Researcher: The target is a DUF7352 domain-containing protein from Streptomyces: MVVVADVTGQIFRYEVPVDDRWHEIAGCSTPLHVDCRDPWTVEFWAWQREDLPARRYRVFGTGQPIPDGTHYRGTTIAPGGQLVWHLIEQP

The starting nanobody, numbered sequentially rather than by an antibody scheme, is: QLQLVESGGGLVQAGGSMRLSCAASGSISSNAVGWHRQAPGKQRELVAAIYEDATKYDDSVKGRFTISRDNTKNTVYLQMNSLKVEDTAVYYCARFGYGPSYWAYWGQGTQVTVSS

Modelled complex:
Amino acid sequence: MVVVADVTGQIFRYEVPVDDRWHEIAGCSTPLHVDCRDPWTVEFWAWQREDLPARRYRVFGTGQPIPDGTHYRGTTIAPGGQLVWHLIEQP
Amino acid sequence: QLQLVESGGGLVQAGGSMRLSCAASGSISSNAVGWHRQAPGKQRELVAAIYEDATKYDDSVKGRFTISRDNTKNTVYLQMNSLKVEDTAVYYCARFGYGPSYWAYWGQGTQVTVSS
Repeated sequence: MVVVADVTGQIFRYEVPVDDRWHEIAGCSTPLHVDCRDPWTVEFWAWQREDLPARRYRVFGTGQPIPDGTHYRGTTIAPGGQLVWHLIEQP
Repeated sequence: QLQLVESGGGLVQAGGSMRLSCAASGSISSNAVGWHRQAPGKQRELVAAIYEDATKYDDSVKGRFTISRDNTKNTVYLQMNSLKVEDTAVYYCARFGYGPSYWAYWGQGTQVTVSS
């Protein structure tokens, strides 16, 4: 017997500026993928989840201290290869 | 060791214009450079940054300030127009690097004073 699963949902794109500040983003799952086409903005894709509360995101550079109690969500390299950004989530 | 030297600061009347220069002792063409400012009693804040051809600006200066670079002179500029008294600060240039801050190399700063 073959079981067919229905899969429904939408993946949206979200932005986090590189500005050393925490940014609230609501209504999405944790990031599925992180990228950086504009060197000053980290982007991520996630499932739309309007039931989920806001979480805070901030971009860190390599070697920059990251606060305890936060979660790593991905690393991306800007065009040109010199800027490396790490996306960090604070619940 | 990379050295950054700011110049072009001084006294200017509100509504006026001024151009700051940041001269580097080594190549800065492949890295990000940012202009920062620190007003008395306030924390240093990023004003504008340039990496390749991508620029960014603090909202308080958008449309008034322009960052640019001249790779043949290893120099980055900040053109400041329509100056306001609240733009009064010491202006610093900095270059990207790895460390406790991604602005790793700093100049000595140049004073900009805007009088009413």

Modeller: All structures and outcomes here are computed predictions, not measurements.

Researcher: What's the binding verdict on the binder mutation Tyr51Ile, in CDR2?

Modeller: Unfavorable: weaker predicted binding. Tyr51 rests against the target's Pro39, Trp40, Pro79, Gly80, Gln82 and Leu83, and hydrogen-bonds to the backbone of Pro79, Gly81 and Gln82. Isoleucine has neither the ring's reach nor its hydroxyl, and the mutant cannot be placed reliably on the target. The starting design remains the running best.

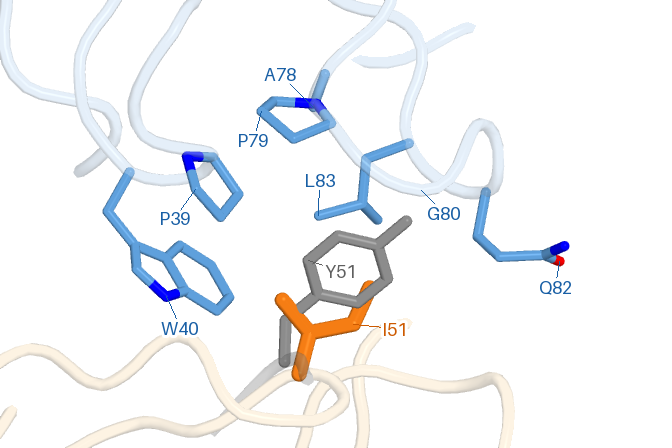
Tyr51Ile near target Pro39, Trp40 and Gln82, with the old side chain gray, the new one orange and target residues blue. Throughout, dashed lines are the polar contacts of just the one model drawn; only those that persist from model to model count as bonds in the text.

Researcher: What is the expected outcome of Tyr102Leu, in CDR3?

Modeller: Probably unchanged binding. Leucine keeps the tyrosine's packing against target Asp20, Gln64 and Trp85, adds Val18, and bonds to Asp20 through its backbone. Elsewhere, small gains come with the loss of binder Ala54's hydrogen bond to target Trp40. Another large hydrophobic side chain seems adequate here, but the mutation is not kept.

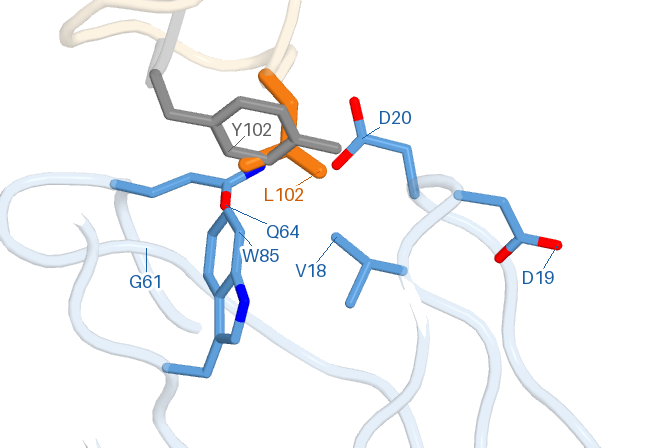
Tyr102Leu with target Val18, Asp20, Gln64 and Trp85.

Researcher: Does the binder attach better after Ala49Val+Tyr98Phe?

Modeller: No, it is predicted to attach far less well. Originally, Ala49 in CDR2 touches target Trp40, and Tyr98 in CDR3 touches target Thr62. The double mutant has no dependable binding position. Valine may crowd Trp40, but this trial cannot separate the two mutations, and both are dropped.

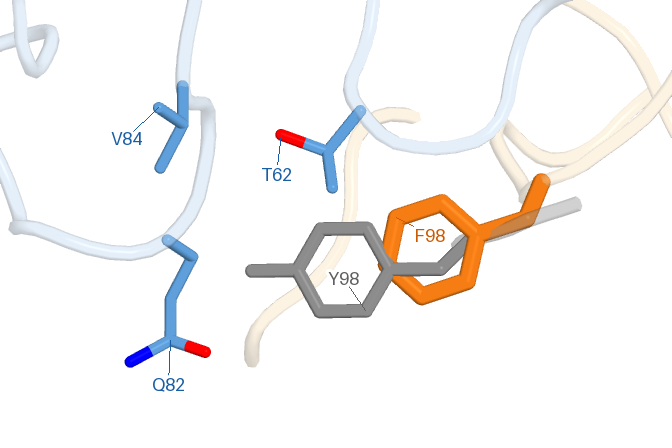
Tyr98Phe with target Thr62, Gln82 and Val84.

Researcher: What's the verdict on Tyr98Asp+Gly99Tyr, both in CDR3?

Modeller: Favorable: stronger predicted binding. Tyr98's contact with target Thr62 and Gly99's backbone bond to target Gln64 disappear, and neither new residue touches the target consistently. Binder Tyr51, however, gains a hydrogen bond to the backbone of target Gly80. The benefit may be indirect, through how the binder settles, and neither mutation can be credited alone. The pair enters the running best.

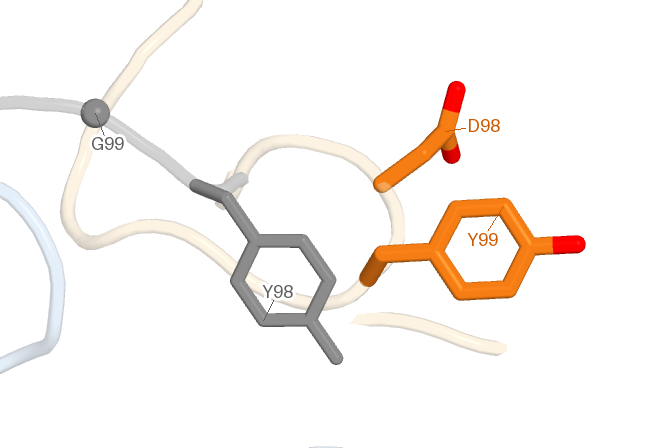
Tyr98Asp+Gly99Tyr, with the old binder laid onto the new pose and no target residue close enough to be drawn.

Researcher: On that background, what is expected of Tyr51Val?

Modeller: Probably unchanged binding. Valine still meets target Pro39, Trp40, Gln82 and Leu83, but gives up Gly80 and all the tyrosine's hydrogen bonds. The contacts don't explain why this is tolerated when isoleucine is not, though the two trials start from different designs. Tyr51 stays.

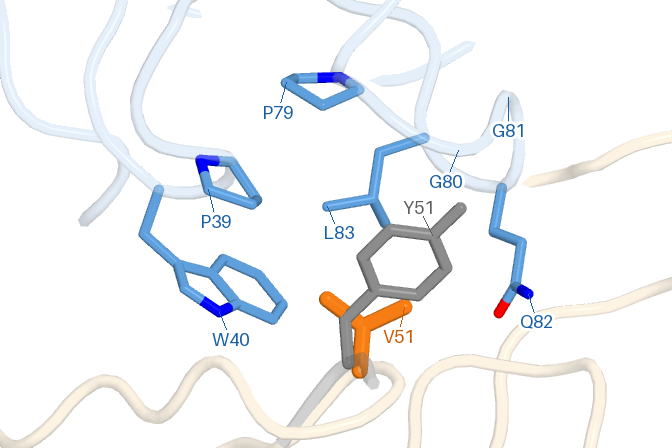
Tyr51Val with target Pro39, Trp40 and the loop from Pro79 to Leu83.

Researcher: Does Pro100Gly, in CDR3, make the binder attach better?

Modeller: Yes, it is predicted to attach better. Proline lies against target Gln82 and Val84, whereas glycine only grazes that area. Binder Tyr99 gains a backbone hydrogen bond to target Gln82, and binder Lys56 bonds to the backbone of target Val18, while the Tyr51 bond to target Gly80 goes. Glycine's flexibility plausibly lets the neighboring backbone turn toward the target. This becomes the running best.

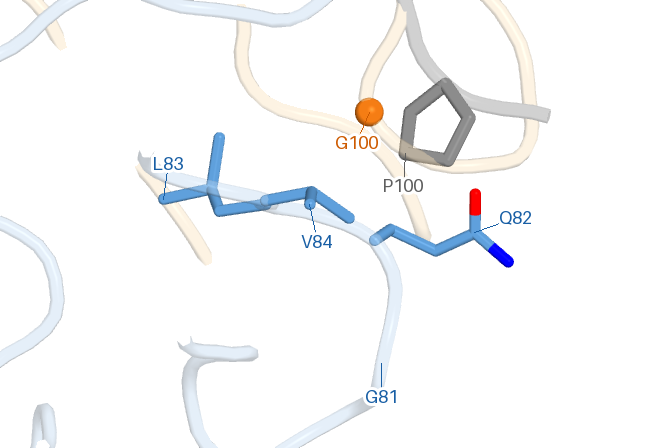
Pro100Gly with target Gly81, Gln82, Leu83 and Val84.

Researcher: What's the binding verdict on Asn31Tyr, in CDR1?

Modeller: Indifferent: no real change is predicted. Asparagine hydrogen-bonds to target Gln82, and tyrosine leans against that residue instead. It looks like an even trade of a polar contact for packing, and Asn31 is retained.

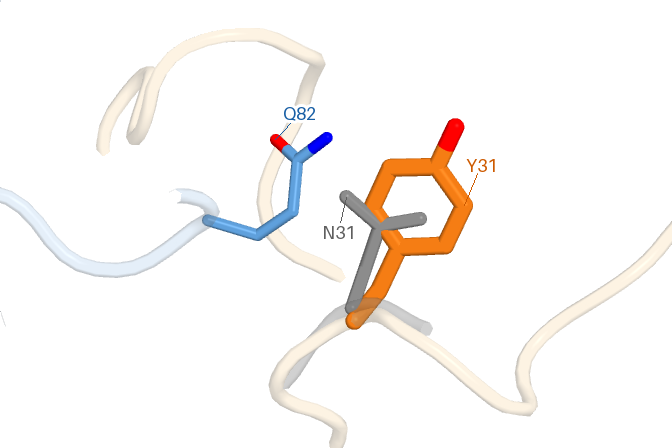
Asn31Tyr beside target Gln82.

Researcher: What is the expected outcome of Lys56Thr, in CDR2?

Modeller: Probably much the same binding. Lysine reaches the backbone of target Val18 with a hydrogen bond and lies along Asp19 and Trp40. The shorter threonine keeps only the Trp40 contact, suggesting that the others add little overall. The running best keeps lysine.

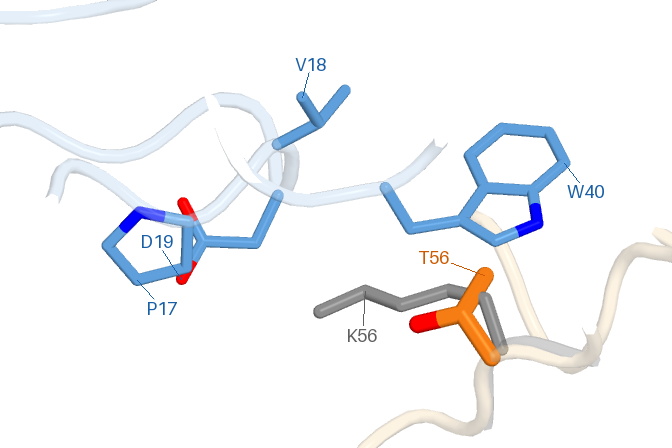
Lys56Thr with target Val18, Asp19 and Trp40.

Researcher: Is attachment better after Ala32Met, in CDR1?

Modeller: No, the modelled binder attaches less well. Alanine touches target Trp40, and methionine extends to Leu83 and Trp85 as well. But binder Tyr51 loses its packing against target Trp40 and Gly80 and its bond to the Gly81 backbone. The longer side chain seems to gain contacts at its neighbor's expense, and it is not carried forward.

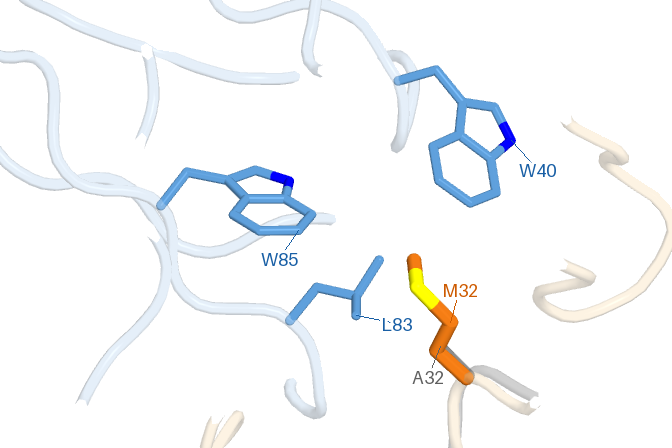
Ala32Met with target Trp40, Leu83 and Trp85.

Researcher: What's the verdict on Phe96Tyr, in CDR3?

Modeller: Unfavorable: weaker computed binding. Both rings sit against target Leu83 and Trp85. Binder Tyr51 gains a bond to the target's Gly80 backbone, but binder Asn31 and Tyr99 both lose theirs to target Gln82. Accommodating a hydroxyl at this hydrophobic patch may shift the surrounding loops. Phe96 stays.

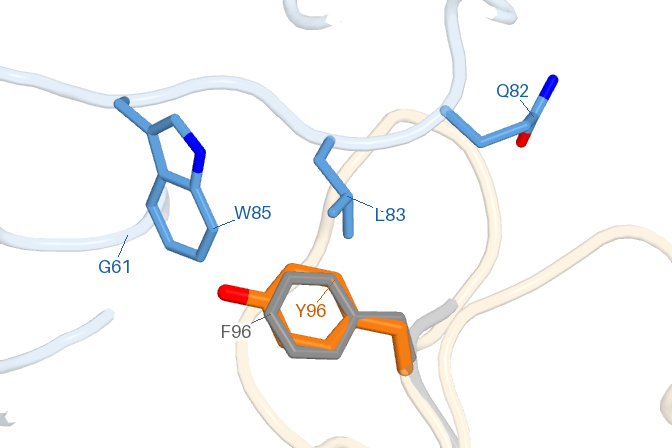
Phe96Tyr with target Gly61, Gln82, Leu83 and Trp85.

Researcher: What outcome is expected for Phe96Asp?

Modeller: Probably greatly diminished binding. With the ring gone from target Leu83 and Trp85, no convincing complex emerges. Aspartate is short and charged, so it would cover little of those side chains and be costly to bury against them. The running best is unchanged.

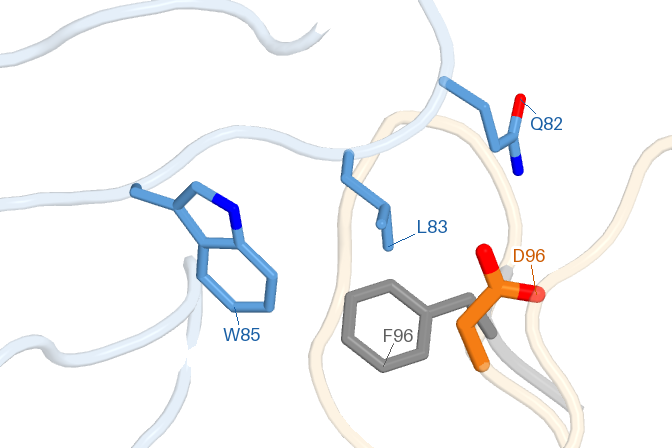
Phe96Asp with target Gln82, Leu83 and Trp85.

Researcher: Does the binder attach better with Tyr51Leu?

Modeller: No, it is predicted to attach less well. Of the tyrosine's target partners, leucine keeps only Gln82 and Leu83, without the backbone hydrogen bonds. Binder Asn31 and Tyr99 also lose their bonds to target Gln82. Unlike valine, leucine fails to bridge across to target Pro39 and Trp40, which may contribute. It is discarded.

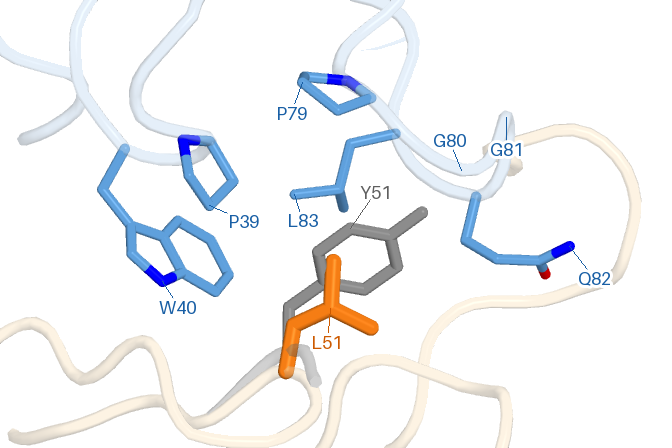
Tyr51Leu with target Pro39, Trp40, Gln82 and Leu83.

Researcher: What's the binding verdict on Glu52Leu, in CDR2?

Modeller: Favorable: stronger predicted binding. Both side chains merely brush target Pro79 and Gly80, so the contacts don't account for the gain. Removing a charge beside this uncharged stretch of loop might help, but that is conjecture. Leu52 joins the running best.

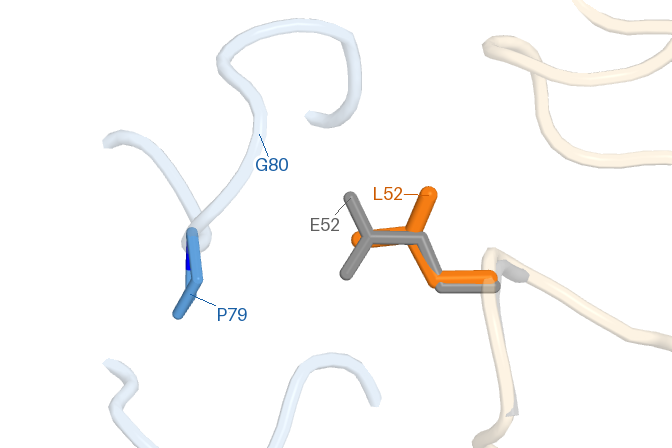
Glu52Leu with target Pro79 and Gly80.

Researcher: What is the expected outcome of Ala32Phe+Phe96Val?

Modeller: Probably much weaker binding. In the running best, Ala32 touches target Trp40 and Leu83, while Phe96 covers target Leu83 and Trp85. Moving the ring from one binder position to the other leaves no trustworthy placement. Although they share a partner, the positions apparently cannot exchange bulk, and neither mutation is kept.

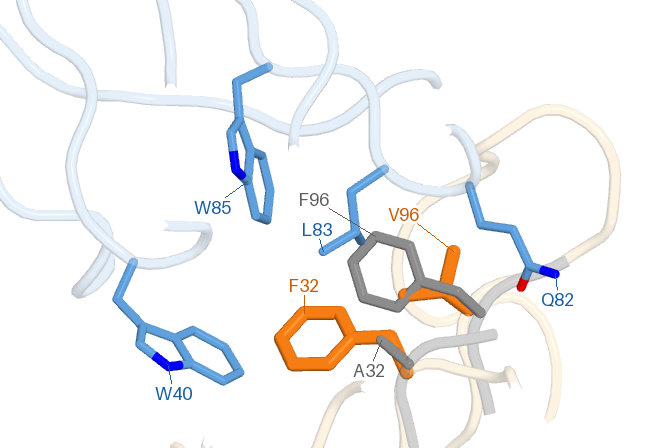
Ala32Phe+Phe96Val with target Trp40, Gln82, Leu83 and Trp85.

Researcher: Does Phe96Val alone improve attachment?

Modeller: No, predicted attachment is weaker, though the drop is smaller than for the pair. Valine reaches target Leu83 but not Trp85, and binder Tyr102 loses its hydrogen bond to target Gln64. Being hydrophobic seems insufficient without the size to span both residues. Phenylalanine remains.

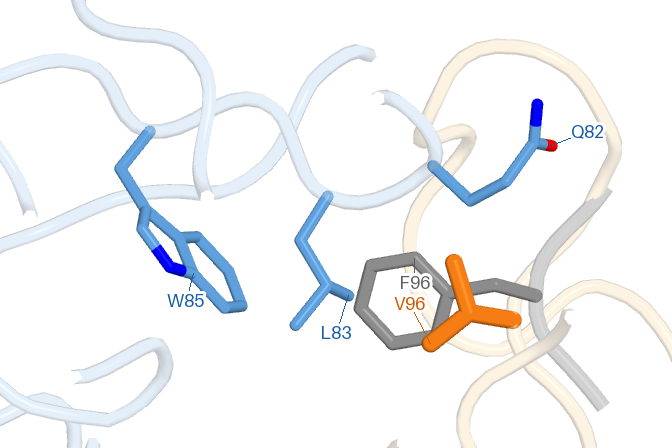
Phe96Val with target Gln82, Leu83 and Trp85.

Researcher: What's the verdict on Ala32Tyr?

Modeller: Strongly unfavorable: far weaker predicted binding. Tyrosine touches target Trp40 and Leu83, just as alanine does, but the binder's other contacts change. Asn31 loses its bond to target Gln82, Ala49 leaves target Trp40, and Ala54 packs against target Trp40 instead of Pro39. As with methionine, extra bulk appears to dislodge the neighbors. Ala32 stays.

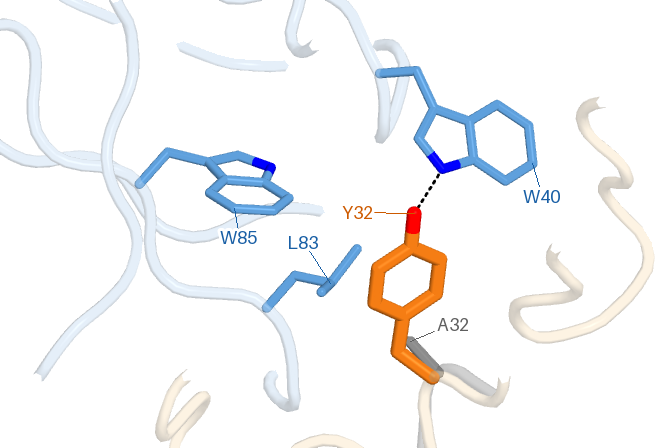
Ala32Tyr with target Trp40, Leu83 and Trp85.

Researcher: What is expected from Tyr102Phe?

Modeller: Probably unchanged binding. Removing the hydroxyl costs the hydrogen bonds to target Asp20 and Gln64. The ring still lies against target Gly61, Gln64 and Trp85, and the backbone bond to Thr62 survives. Together with the leucine trial, this suggests that packing matters more here than the hydroxyl. The running best keeps tyrosine.

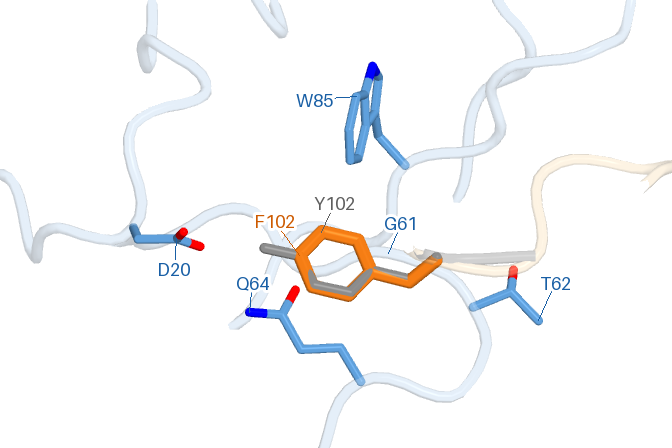
Tyr102Phe with target Asp20, Gly61, Thr62, Gln64 and Trp85.

Researcher: Does the binder attach better after Ile50Val, in CDR2?

Modeller: No, it is modelled to attach about as before. Either residue only skims target Trp40, so trimming a carbon presumably changes little at the interface. Ile50 is retained.

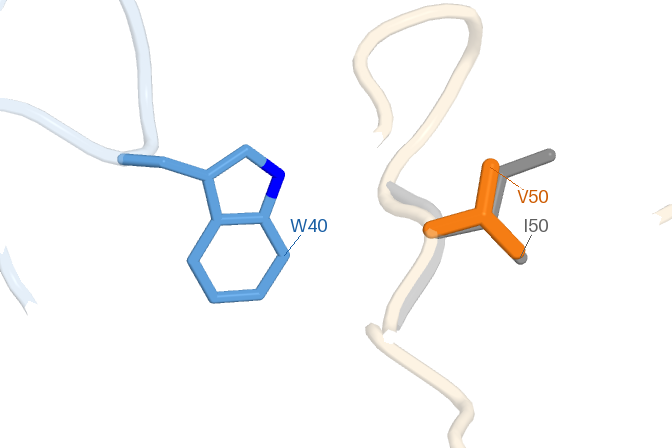
Ile50Val beside target Trp40.

Researcher: What's the binding verdict on Tyr51Phe?

Modeller: Unfavorable: much weaker predicted binding. Phenylalanine preserves the packing except at target Pro79, but cannot hydrogen-bond to the backbone of Pro79, Gly81 and Gln82. Binder Asn31 also loses its bond to target Gln82. The hydroxyl may be what makes a large ring suit this loop. Those bonds cannot be a universal requirement, since valine does without them in an earlier design. Tyr51 is kept.

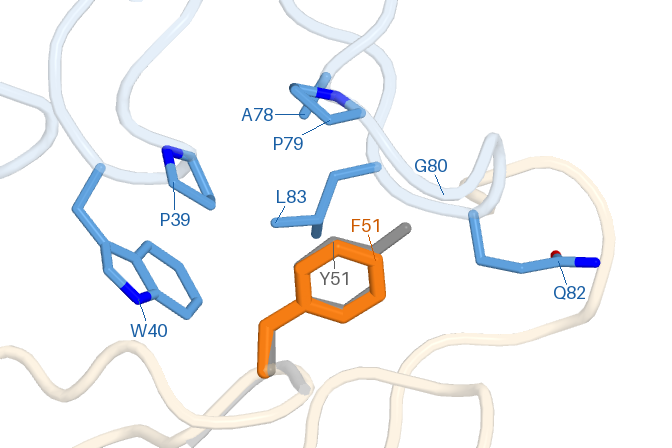
Tyr51Phe with target Pro39, Trp40, Pro79, Gly80, Gln82 and Leu83.

Researcher: Which design is best overall?

Modeller: The one carrying Glu52Leu+Tyr98Asp+Gly99Tyr+Pro100Gly, which has a confidently modelled interface and is predicted to bind far better than the start: QLQLVESGGGLVQAGGSMRLSCAASGSISSNAVGWHRQAPGKQRELVAAIYLDATKYDDSVKGRFTISRDNTKNTVYLQMNSLKVEDTAVYYCARFGDYGSYWAYWGQGTQVTVSS

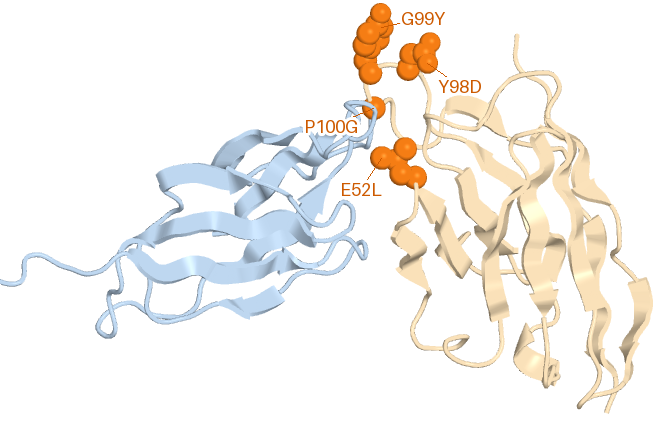
The whole final complex, with the target pale blue, the binder pale orange and side chains that differ from the start as orange spheres.

Researcher: What does this target want from a binder?

Modeller: The predictions favor a close fit over the target's Trp40, Leu83 and Trp85, with hydrogen bonds to the loop from Pro79 to Gln82. On the binder, that means tyrosine at 51, joining packing to backbone bonds, phenylalanine at 96, spanning the hydrophobic patch, and a small alanine at 32. Position 102 accepts tyrosine, phenylalanine or leucine, and the substitutions tried at 31, 50 and 56 make little difference.

The predicted gains come from binder residues that end up with little side-chain contact: leucine at 52, glycine at 100, and aspartate at 98 together with tyrosine at 99. The predictions argue against bulk at 32, against a smaller, charged or hydroxyl-bearing residue at 96, and against replacing Tyr51, where only valine is tolerated, in one background and without benefit.